Let's begin with a glutamate. It sits on a loop of our target, an NADP-dependent oxidoreductase domain-containing protein from Pseudomonadota, just past a helix studded with more acidic side chains. Our binder, a 124-residue nanobody, starts out reaching across both helix and loop.

Here is the target: MIGMGTWRTFNVGNDPELLDARTEVVKAFFEHGGGLIDSSPMYGSAPDVMGYALQQLGTPESLFAAEKVWSPAGGSAREQVAELEDRWKVEHFDLVQVHNLTDWREHLAALQEMKAEGIIRHIGITTSHGRRHSEVEQIMTSEDIDFVQLTYNIAHREGRKPATALGRRAGHRLDRQPTLRWRQLDQDPQAP

And here is the starting nanobody: QVQLQESGGGLEQAGDSLRLSCAASGLTGGYYRMGWFRQAPGKEREFVAYISRAGSLTYYTNSVKGRFTISRDNAKNTVYLQMNSLKPEDTAVYYCARIKSRRDMESVGNADYWGQGTQVTVSS

Computed backbone of the complex, before any changes:
Amino acid sequence: MIGMGTWRTFNVGNDPELLDARTEVVKAFFEHGGGLIDSSPMYGSAPDVMGYALQQLGTPESLFAAEKVWSPAGGSAREQVAELEDRWKVEHFDLVQVHNLTDWREHLAALQEMKAEGIIRHIGITTSHGRRHSEVEQIMTSEDIDFVQLTYNIAHREGRKPATALGRRAGHRLDRQPTLRWRQLDQDPQAP
Amino acid sequence: QVQLQESGGGLEQAGDSLRLSCAASGLTGGYYRMGWFRQAPGKEREFVAYISRAGSLTYYTNSVKGRFTISRDNAKNTVYLQMNSLKPEDTAVYYCARIKSRRDMESVGNADYWGQGTQVTVSS
């Protein structure tokens, strides 16, 4: 499955020309077999731009919609997920994750409740800074979660950075990035 | 278990206004898709209005557009139907319901919890 991040690429405000251009990017993404779209309330207008694009194109059956909850966006996790649903104009999210472990105990507890109620399908945690890996391991051991998204923080090697440079230049979590790696704790590890 | 309770119904004259409330209980957290339906004597239950979980998306059946406004207060886990410019044709039992999918919001079968209903009677 090909995934797409929305960071700077989709944080374009409400200019009709930019909205239409981003709609064409989404169209091409699905035409080339794309399925996973990952966004965050941290990404400014990206959720609204995604909603515009999906409204124009229709929501494909192949869409795996991934979002995050993030304390600086304000409100509870339930409020954030409900607002993001309205911004994307989707029925539900396939995955909602705690962004960068921010207040993860509070947020993950709320996400677990929402999953049990059928509001969201999958839950997880993320880091985008390559830190707190031991805390991630503790959470995976102690908590019932479906996905872990890691931004690999590739250590500088002396004079060699081809894979590292490509990962950092693609900082939008686009196309086949290792940062979209996940684990399903109670099912086949290779499932989405 | 979700329980829904409507209130605010009554007898009004044509042209008057009325506000219905739907309080939800037995839920943790709130933020559900909700709708209002009505059933006139001798007719099938029909869709009136829908509101999204966050409250920013709303939809109305054509006969009430411009007259009725659905709103919500998620802190109180309550949904409202403001009914202005009432007509005798609005006479019905009004039900609130939790809606499973926004794509089928007008379908009675898409509602998985119902209130007991509140009577609205509009005299000419």
């Amino acid at each position: 499955m090909i995934g797409m991040g929305t960071w700077r690429t989709f944080n374009v405000g409400n200019d009709p020309e930019l909205l239409d251009a981003r709609t064409e990017v989404v169209k091409a993404f699905f035409e080339h077999g794309g399925g996973l779209i990952d966004s965050s309330p941290m990404y400014g207008s990206a959720p609204d731009v995604m909603g515009y694009a999906l409204q124009q194109l229709g929501t494909p059956e192949s869409l795996f919609a991934a979002e995050k909850v993030w304390s600086p966006a304000g409100g509870s996790a339930r409020e954030q997920v409900a607002e993001l649903e309205d911004r994307w104009k989707v029925e539900h999210f396939d995955l909602v994750q705690v962004h960068n472990l921010t207040d993860w105990r509070e947020h993950l507890a709320a996400l677990q409740e929402m999953k049990a109620e059928g509001i969201i399908r999958h839950i997880g945690i993320t880091t985008s800074h390559g830190r707190r890996h031991s805390e991630v391991e503790q959470i995976m051991t102690s908590e019932d979660i479906d996905f872990v998204q890691l931004t690999y923080n590739i250590a500088h090697r002396e004079g060699r950075k081809p894979a590292t440079a490509l990962g950092r230049r693609a900082g939008h979590r686009l196309d086949r990035q290792p940062t979209l790696r996940w684990r399903q704790l109670d099912q086949d590890p290779q499932a989405p | 278990q979700v329980q829904l309770q409507e209130s605010g119904g009554g007898l009004e004259q044509a042209g008057d206004s009325l506000r219905l409330s739907c309080a939800a209980s037995g839920l943790t957290g709130g933020y559900y898709r909700m709708g209002w339906f009505r059933q006139a004597p001798g007719k099938e239950r029909e869709f009136v209005a829908y509101i999204s979980r966050a409250g920013s998306l709303t939809y109305y059946t054509n006969s009430v557009k411009g007259r009725f406004t659905i709103s919500r207060d998620n802190a109180k886990n309550t949904v409202y139907l403001q009914m202005n410019s009432l007509k005798p044709e609005d006479t019905a039992v009004y039900y609130c319901a939790r809606i499973k999918s926004r794509r089928d919001m007008e379908s009675v079968g898409n509602a998985d919890y119902w209130g007991q209903g509140t009577q609205v009677t509009v005299s000419s």

I number residues sequentially along each chain, without an antibody scheme, which makes that glutamate Glu91. The binder's CDR3 lies against it, while CDR1 and CDR2 cover the target helix carrying Glu79, Ala82, Glu83, Glu85 and Asp86. Every structure and effect you will hear about comes from computation, with nothing measured at the bench.

## Mutant 1: R53L

Binder Arg53, in CDR2, rests against target Ala82 and forms a salt bridge with Glu85. For the R53L mutant, predicted affinity falls steeply relative to the starting design, and no reliable placement on the target emerges. Leucine keeps some hydrocarbon bulk but cannot pair with a carboxylate, so the missing salt bridge is the likely cause.

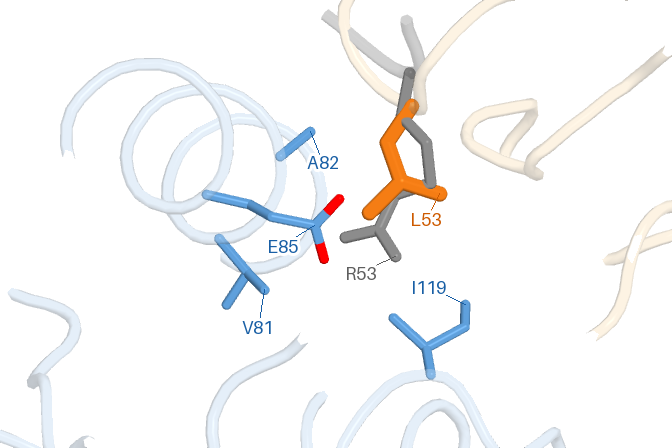
R53L beside target Val81, Ala82, Glu85 and Ile119, with the old side chain in gray, the new one in orange and target residues in blue. Each close-up shows one of several predicted models, with close polar atoms joined by dashes; the text counts only contacts that most of the models share.

## Mutant 2: G55H

Further along CDR2, Gly55 only grazes target Asp86. Our model estimates that G55H diminishes binding. Histidine makes the same glancing contact, so the contacts don't explain the loss. Perhaps this loop needs the backbone freedom of glycine.

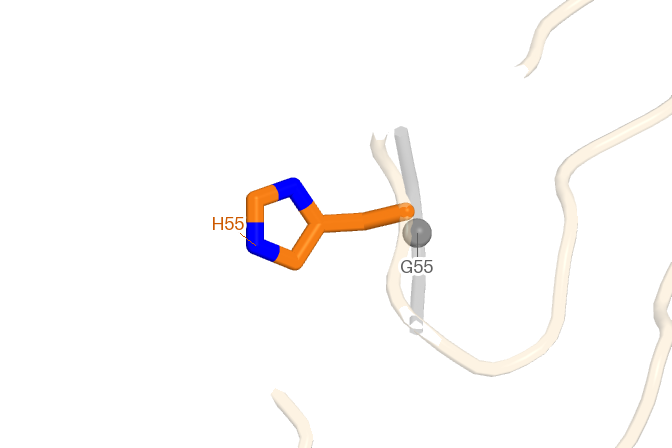
G55H, with no target residue near enough to draw.

## Mutant 3: S101D

Now to CDR3, where Ser101 hydrogen-bonds to target Glu91. Basically, S101D pushes predicted binding downward. The aspartate sets a negative charge next to that glutamate. Binder Arg102 does gain a salt bridge to Glu91, but the repulsion apparently outweighs it.

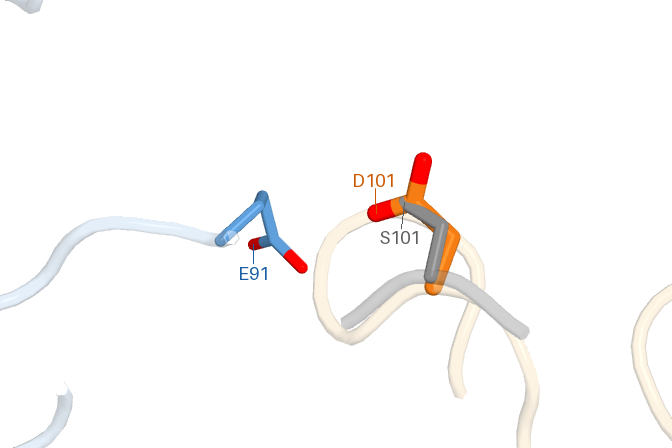
S101D next to target Glu91.

## Mutant 4: Y31H+L57I

In CDR1, Tyr31 lies against target Glu79 and Ala82 and hydrogen-bonds to the former, while Leu57 in CDR2 leans on target Asp86. With Y31H+L57I, the nanobody is expected to bind far more loosely than the best design so far. Its position on the target becomes uncertain. A smaller ring may cover the helix poorly, or isoleucine's branch may crowd CDR2, and we can't separate the two.

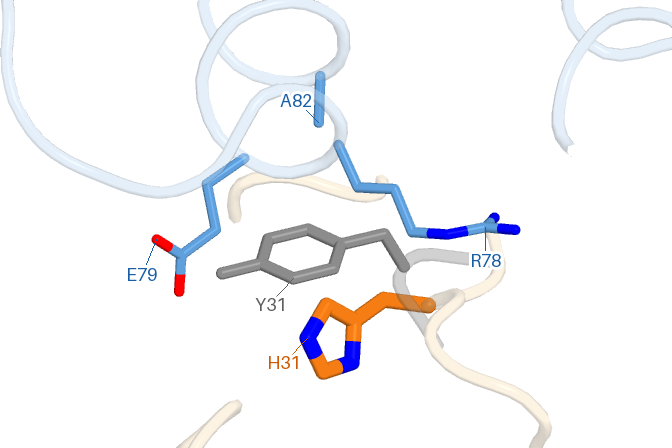
Y31H with target Arg78, Glu79 and Ala82.

## Mutant 5: R53Y+R103W

Here two binder arginines become aromatic. Arg53 touches target Ala82 and pairs with Glu85, and Arg103 in CDR3 hydrogen-bonds to target Glu91 through its backbone. For this mutant, computed affinity drops far below that of the best design so far, and no trustworthy complex appears. Removing positive charge against an acidic surface is a plausible reason. That fits R53L, although the bulky tryptophan may contribute.

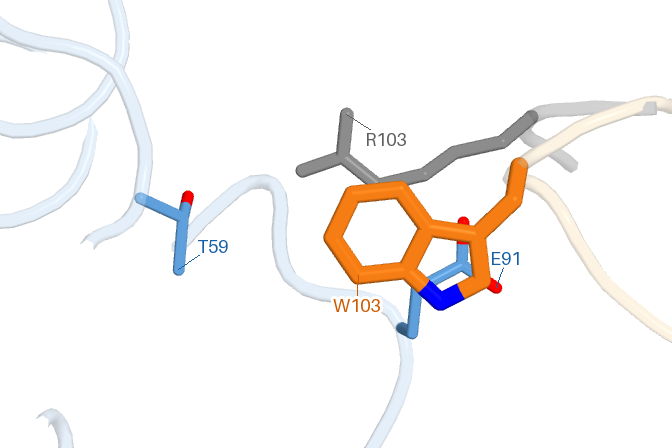
R103W, laid onto the earlier design's pose, with target Thr59 and Glu91.

## Mutant 6: G29A+S56E

Gly29 in CDR1 just brushes target Arg78, whereas Ser56 in CDR2 hydrogen-bonds to target Asp86 with both backbone and side chain. Our model estimates that G29A+S56E greatly weakens binding, and it cannot settle where the nanobody sits. I suspect the glutamate, which replaces a hydrogen-bond donor with a like charge beside Asp86, but neither mutation is tested alone.

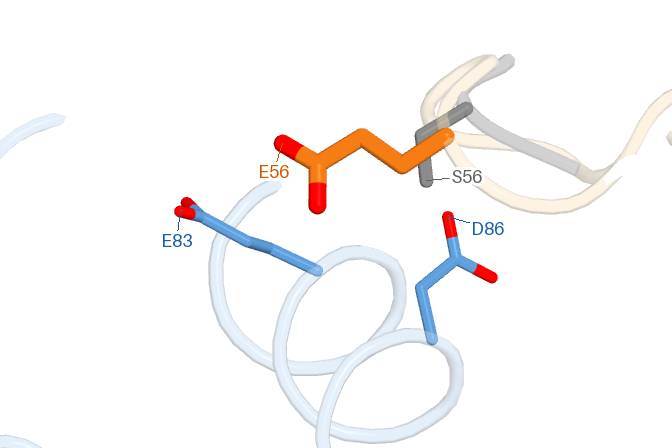
S56E near target Glu83 and Asp86.

## Mutant 7: A54L

Ala54 in CDR2 tucks its methyl group against target Ala82 and Glu83. Put simply, A54L sends predicted binding sharply down. We get no dependable structure to inspect, but the alanine sits so close to the helix that leucine probably has no room.

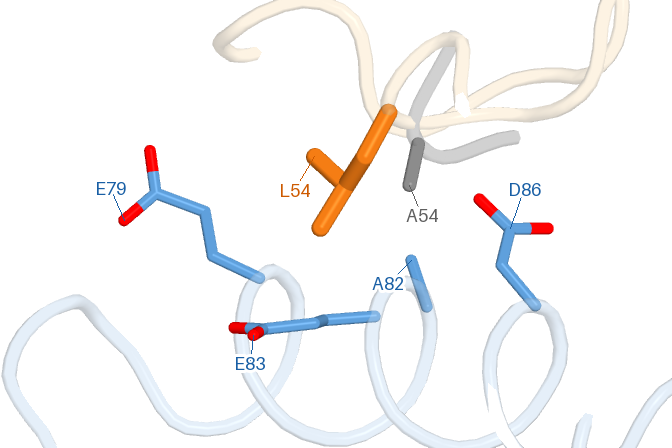
A54L among target Glu79, Ala82, Glu83 and Asp86.

## Mutant 8: Y31G

Back in CDR1, Y31G removes the side chain that covers target Glu79 and Ala82 and hydrogen-bonds to Glu79. This mutant is predicted to be a looser binder than the best design so far. Glycine manages only a faint contact with target Ile119, which suggests that the tyrosine's coverage of the helix is worth having.

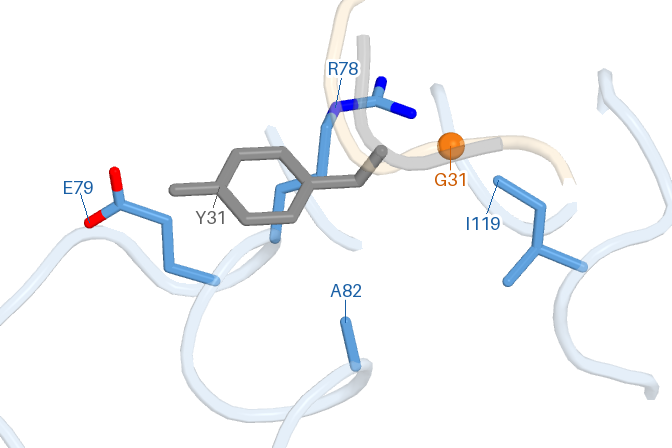
Y31G with target Arg78, Glu79, Ala82 and Ile119.

## Mutant 9: Y32P

Next door, binder Tyr32 hydrogen-bonds to target Glu117. For the Y32P mutant, modelled affinity falls. Proline makes no lasting contact, and the damage spreads: binder Tyr31 loses its hydrogen bond to target Glu79, and binder Arg33 its salt bridge to target Glu85. Proline's constrained backbone probably distorts CDR1.

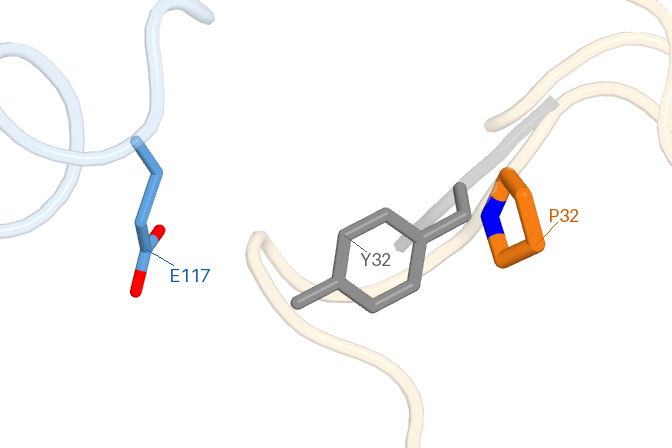
Y32P and target Glu117.

## Mutant 10: R102A

In CDR3, Arg102 hydrogen-bonds to the backbone of target Lys89, lies against Glu91 and bonds to that glutamate through its own backbone. Our model estimates that R102A reduces binding. Alanine hardly reaches Glu91, and binder Arg33 again loses its salt bridge to target Glu85. The long arginine seems to help hold the nanobody against this loop.

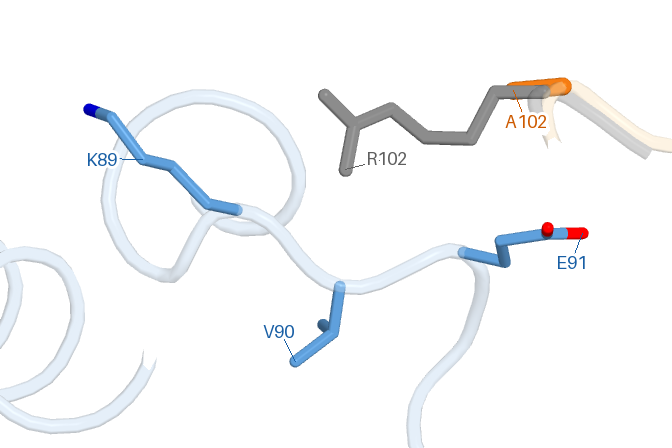
R102A beside target Lys89, Val90 and Glu91.

## Mutant 11: Y32S

We return to binder Tyr32 and its hydrogen bond to target Glu117, this time with serine. Essentially, Y32S leaves predicted binding about where it is, and it isn't kept. Serine has no stable contact with the target, so that hydrogen bond looks dispensable, and proline's trouble more likely lies in the backbone.

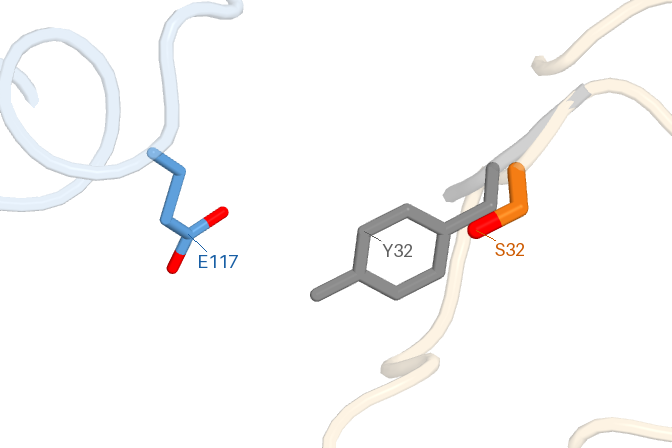
Y32S and target Glu117.

## Mutant 12: M105H

Met105 in CDR3 has no consistent contact with the target. With M105H, the nanobody is expected to bind more tightly than the best design so far, and we carry the mutation forward. Histidine has no consistent contact in this structure either, so the contacts leave the gain unexplained.

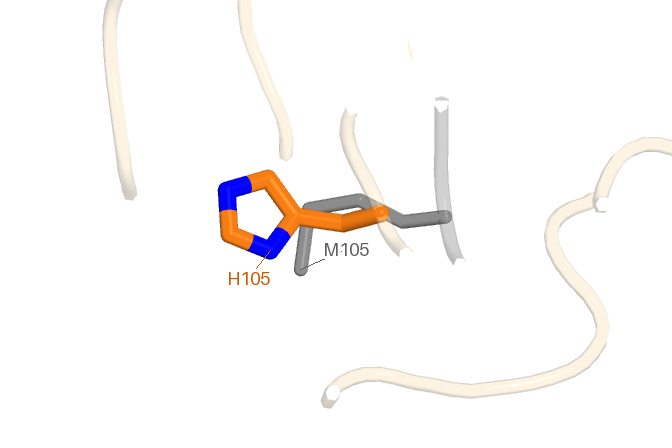
M105H, with no target residue close enough to show.

## Mutant 13: S101P

On the M105H background, proline replaces binder Ser101, which hydrogen-bonds to target Glu91. For this mutant, predicted affinity rises above that of the best design so far, so S101P stays.

The proline nestles against target Gly118 and Ile119, and the nanobody shifts. Binder Tyr50 now meets target Glu91, binder Arg102 meets target His92, and the backbone of binder Gly55 hydrogen-bonds to target Asp86. In exchange, binder Arg33 lets go of target Glu85 and the Glu91 backbone, and binder Leu57 leaves Asp86. A nonpolar ring probably suits this uncharged patch, and it may also stiffen CDR3.

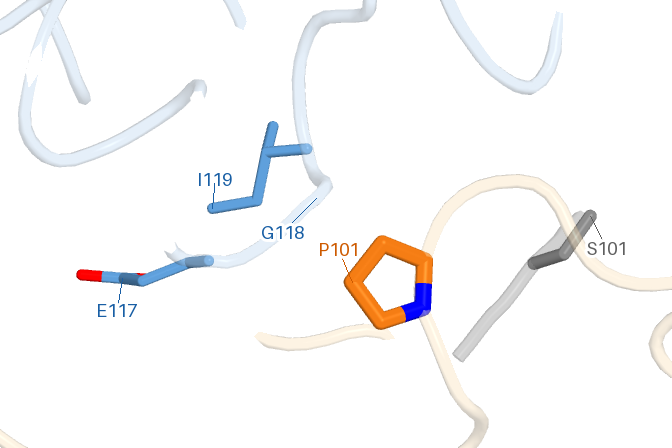
S101P, with the old binder laid onto the new pose, near target Glu117, Gly118 and Ile119.

## Mutant 14: G29Y+N110S

In the shifted complex, neither Gly29 in CDR1 nor Asn110 in CDR3 keeps in touch with the target. Our model estimates that G29Y+N110S boosts binding over the best design so far, and both mutations are kept. Tyr29 lies against target Arg78 and hydrogen-bonds to Glu113, while binder Ser110 makes no lasting contact. The tyrosine may help by widening the interface, but we can't assign the gain to either mutation alone.

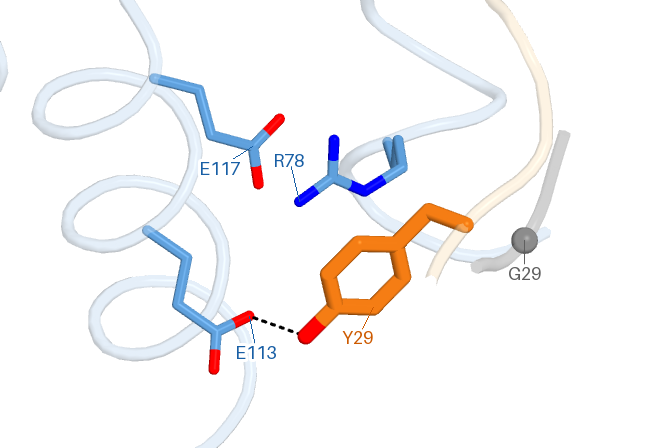
G29Y with target Arg78, Glu113 and Glu117.

## Mutant 15: Y29G+R102P

This pair takes binder Tyr29 away from target Arg78 and Glu113. It also replaces binder Arg102, which now rests on target His92 and Gly118, near the like charge of Arg121. In short, Y29G+R102P drives predicted binding far down, and neither mutation is kept. No convincing bound arrangement remains. Earlier designs dock with Gly29, so I suspect that a second consecutive proline strips away packing and bends CDR3, though that mutation is not isolated.

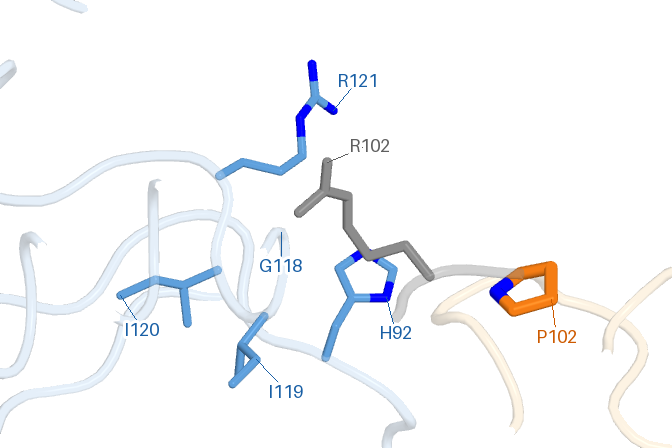
R102P among target His92, Gly118, Ile119, Ile120 and Arg121.

## What this target wants

The best design overall is G29Y+S101P+M105H+N110S. It is predicted to bind far better than the start, with a confidently modelled interface.

Here is its sequence: QVQLQESGGGLEQAGDSLRLSCAASGLTYGYYRMGWFRQAPGKEREFVAYISRAGSLTYYTNSVKGRFTISRDNAKNTVYLQMNSLKPEDTAVYYCARIKPRRDHESVGSADYWGQGTQVTVSS

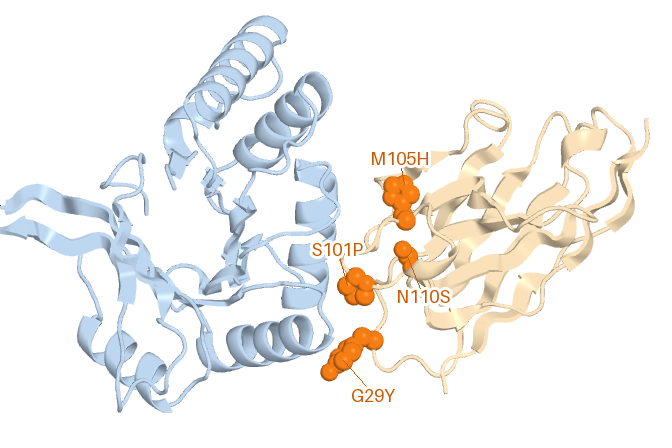
The whole final complex, with the target in pale blue, the binder in pale orange and the side chains that differ from the start as orange spheres.

So what do the predictions favor? Against the acidic helix, they favor positive charge, hydrogen-bond donors and a close fit. Binder Arg53 pairs with target Glu85, while binder Ser52, Ser56 and the Gly55 backbone bond to target Asp86. Position 54 appears to need something as small as alanine, and tyrosine at 31 covers target Glu79 and Ala82.

Around our opening glutamate, they favor basic, polar and aromatic partners. In the final complex, binder Arg33 forms a salt bridge to Glu91, Tyr50 lies against it, and His105 now hydrogen-bonds to it. Nearby, binder Pro101 covers target Gly118 and Ile119, and the long Arg102 reaches target His92. Binder Tyr29 extends the contact to target Arg78 and Glu113, though its benefit is seen only together with Ser110.

Finally, the predictions argue against acidic side chains beside Glu91 and probably Asp86, extra bulk at binder positions 54 and 55, and giving up Tyr31, Arg53 or Arg102. Proline has to be judged site by site: it is favored at 101, disfavored at 32 and suspect at 102.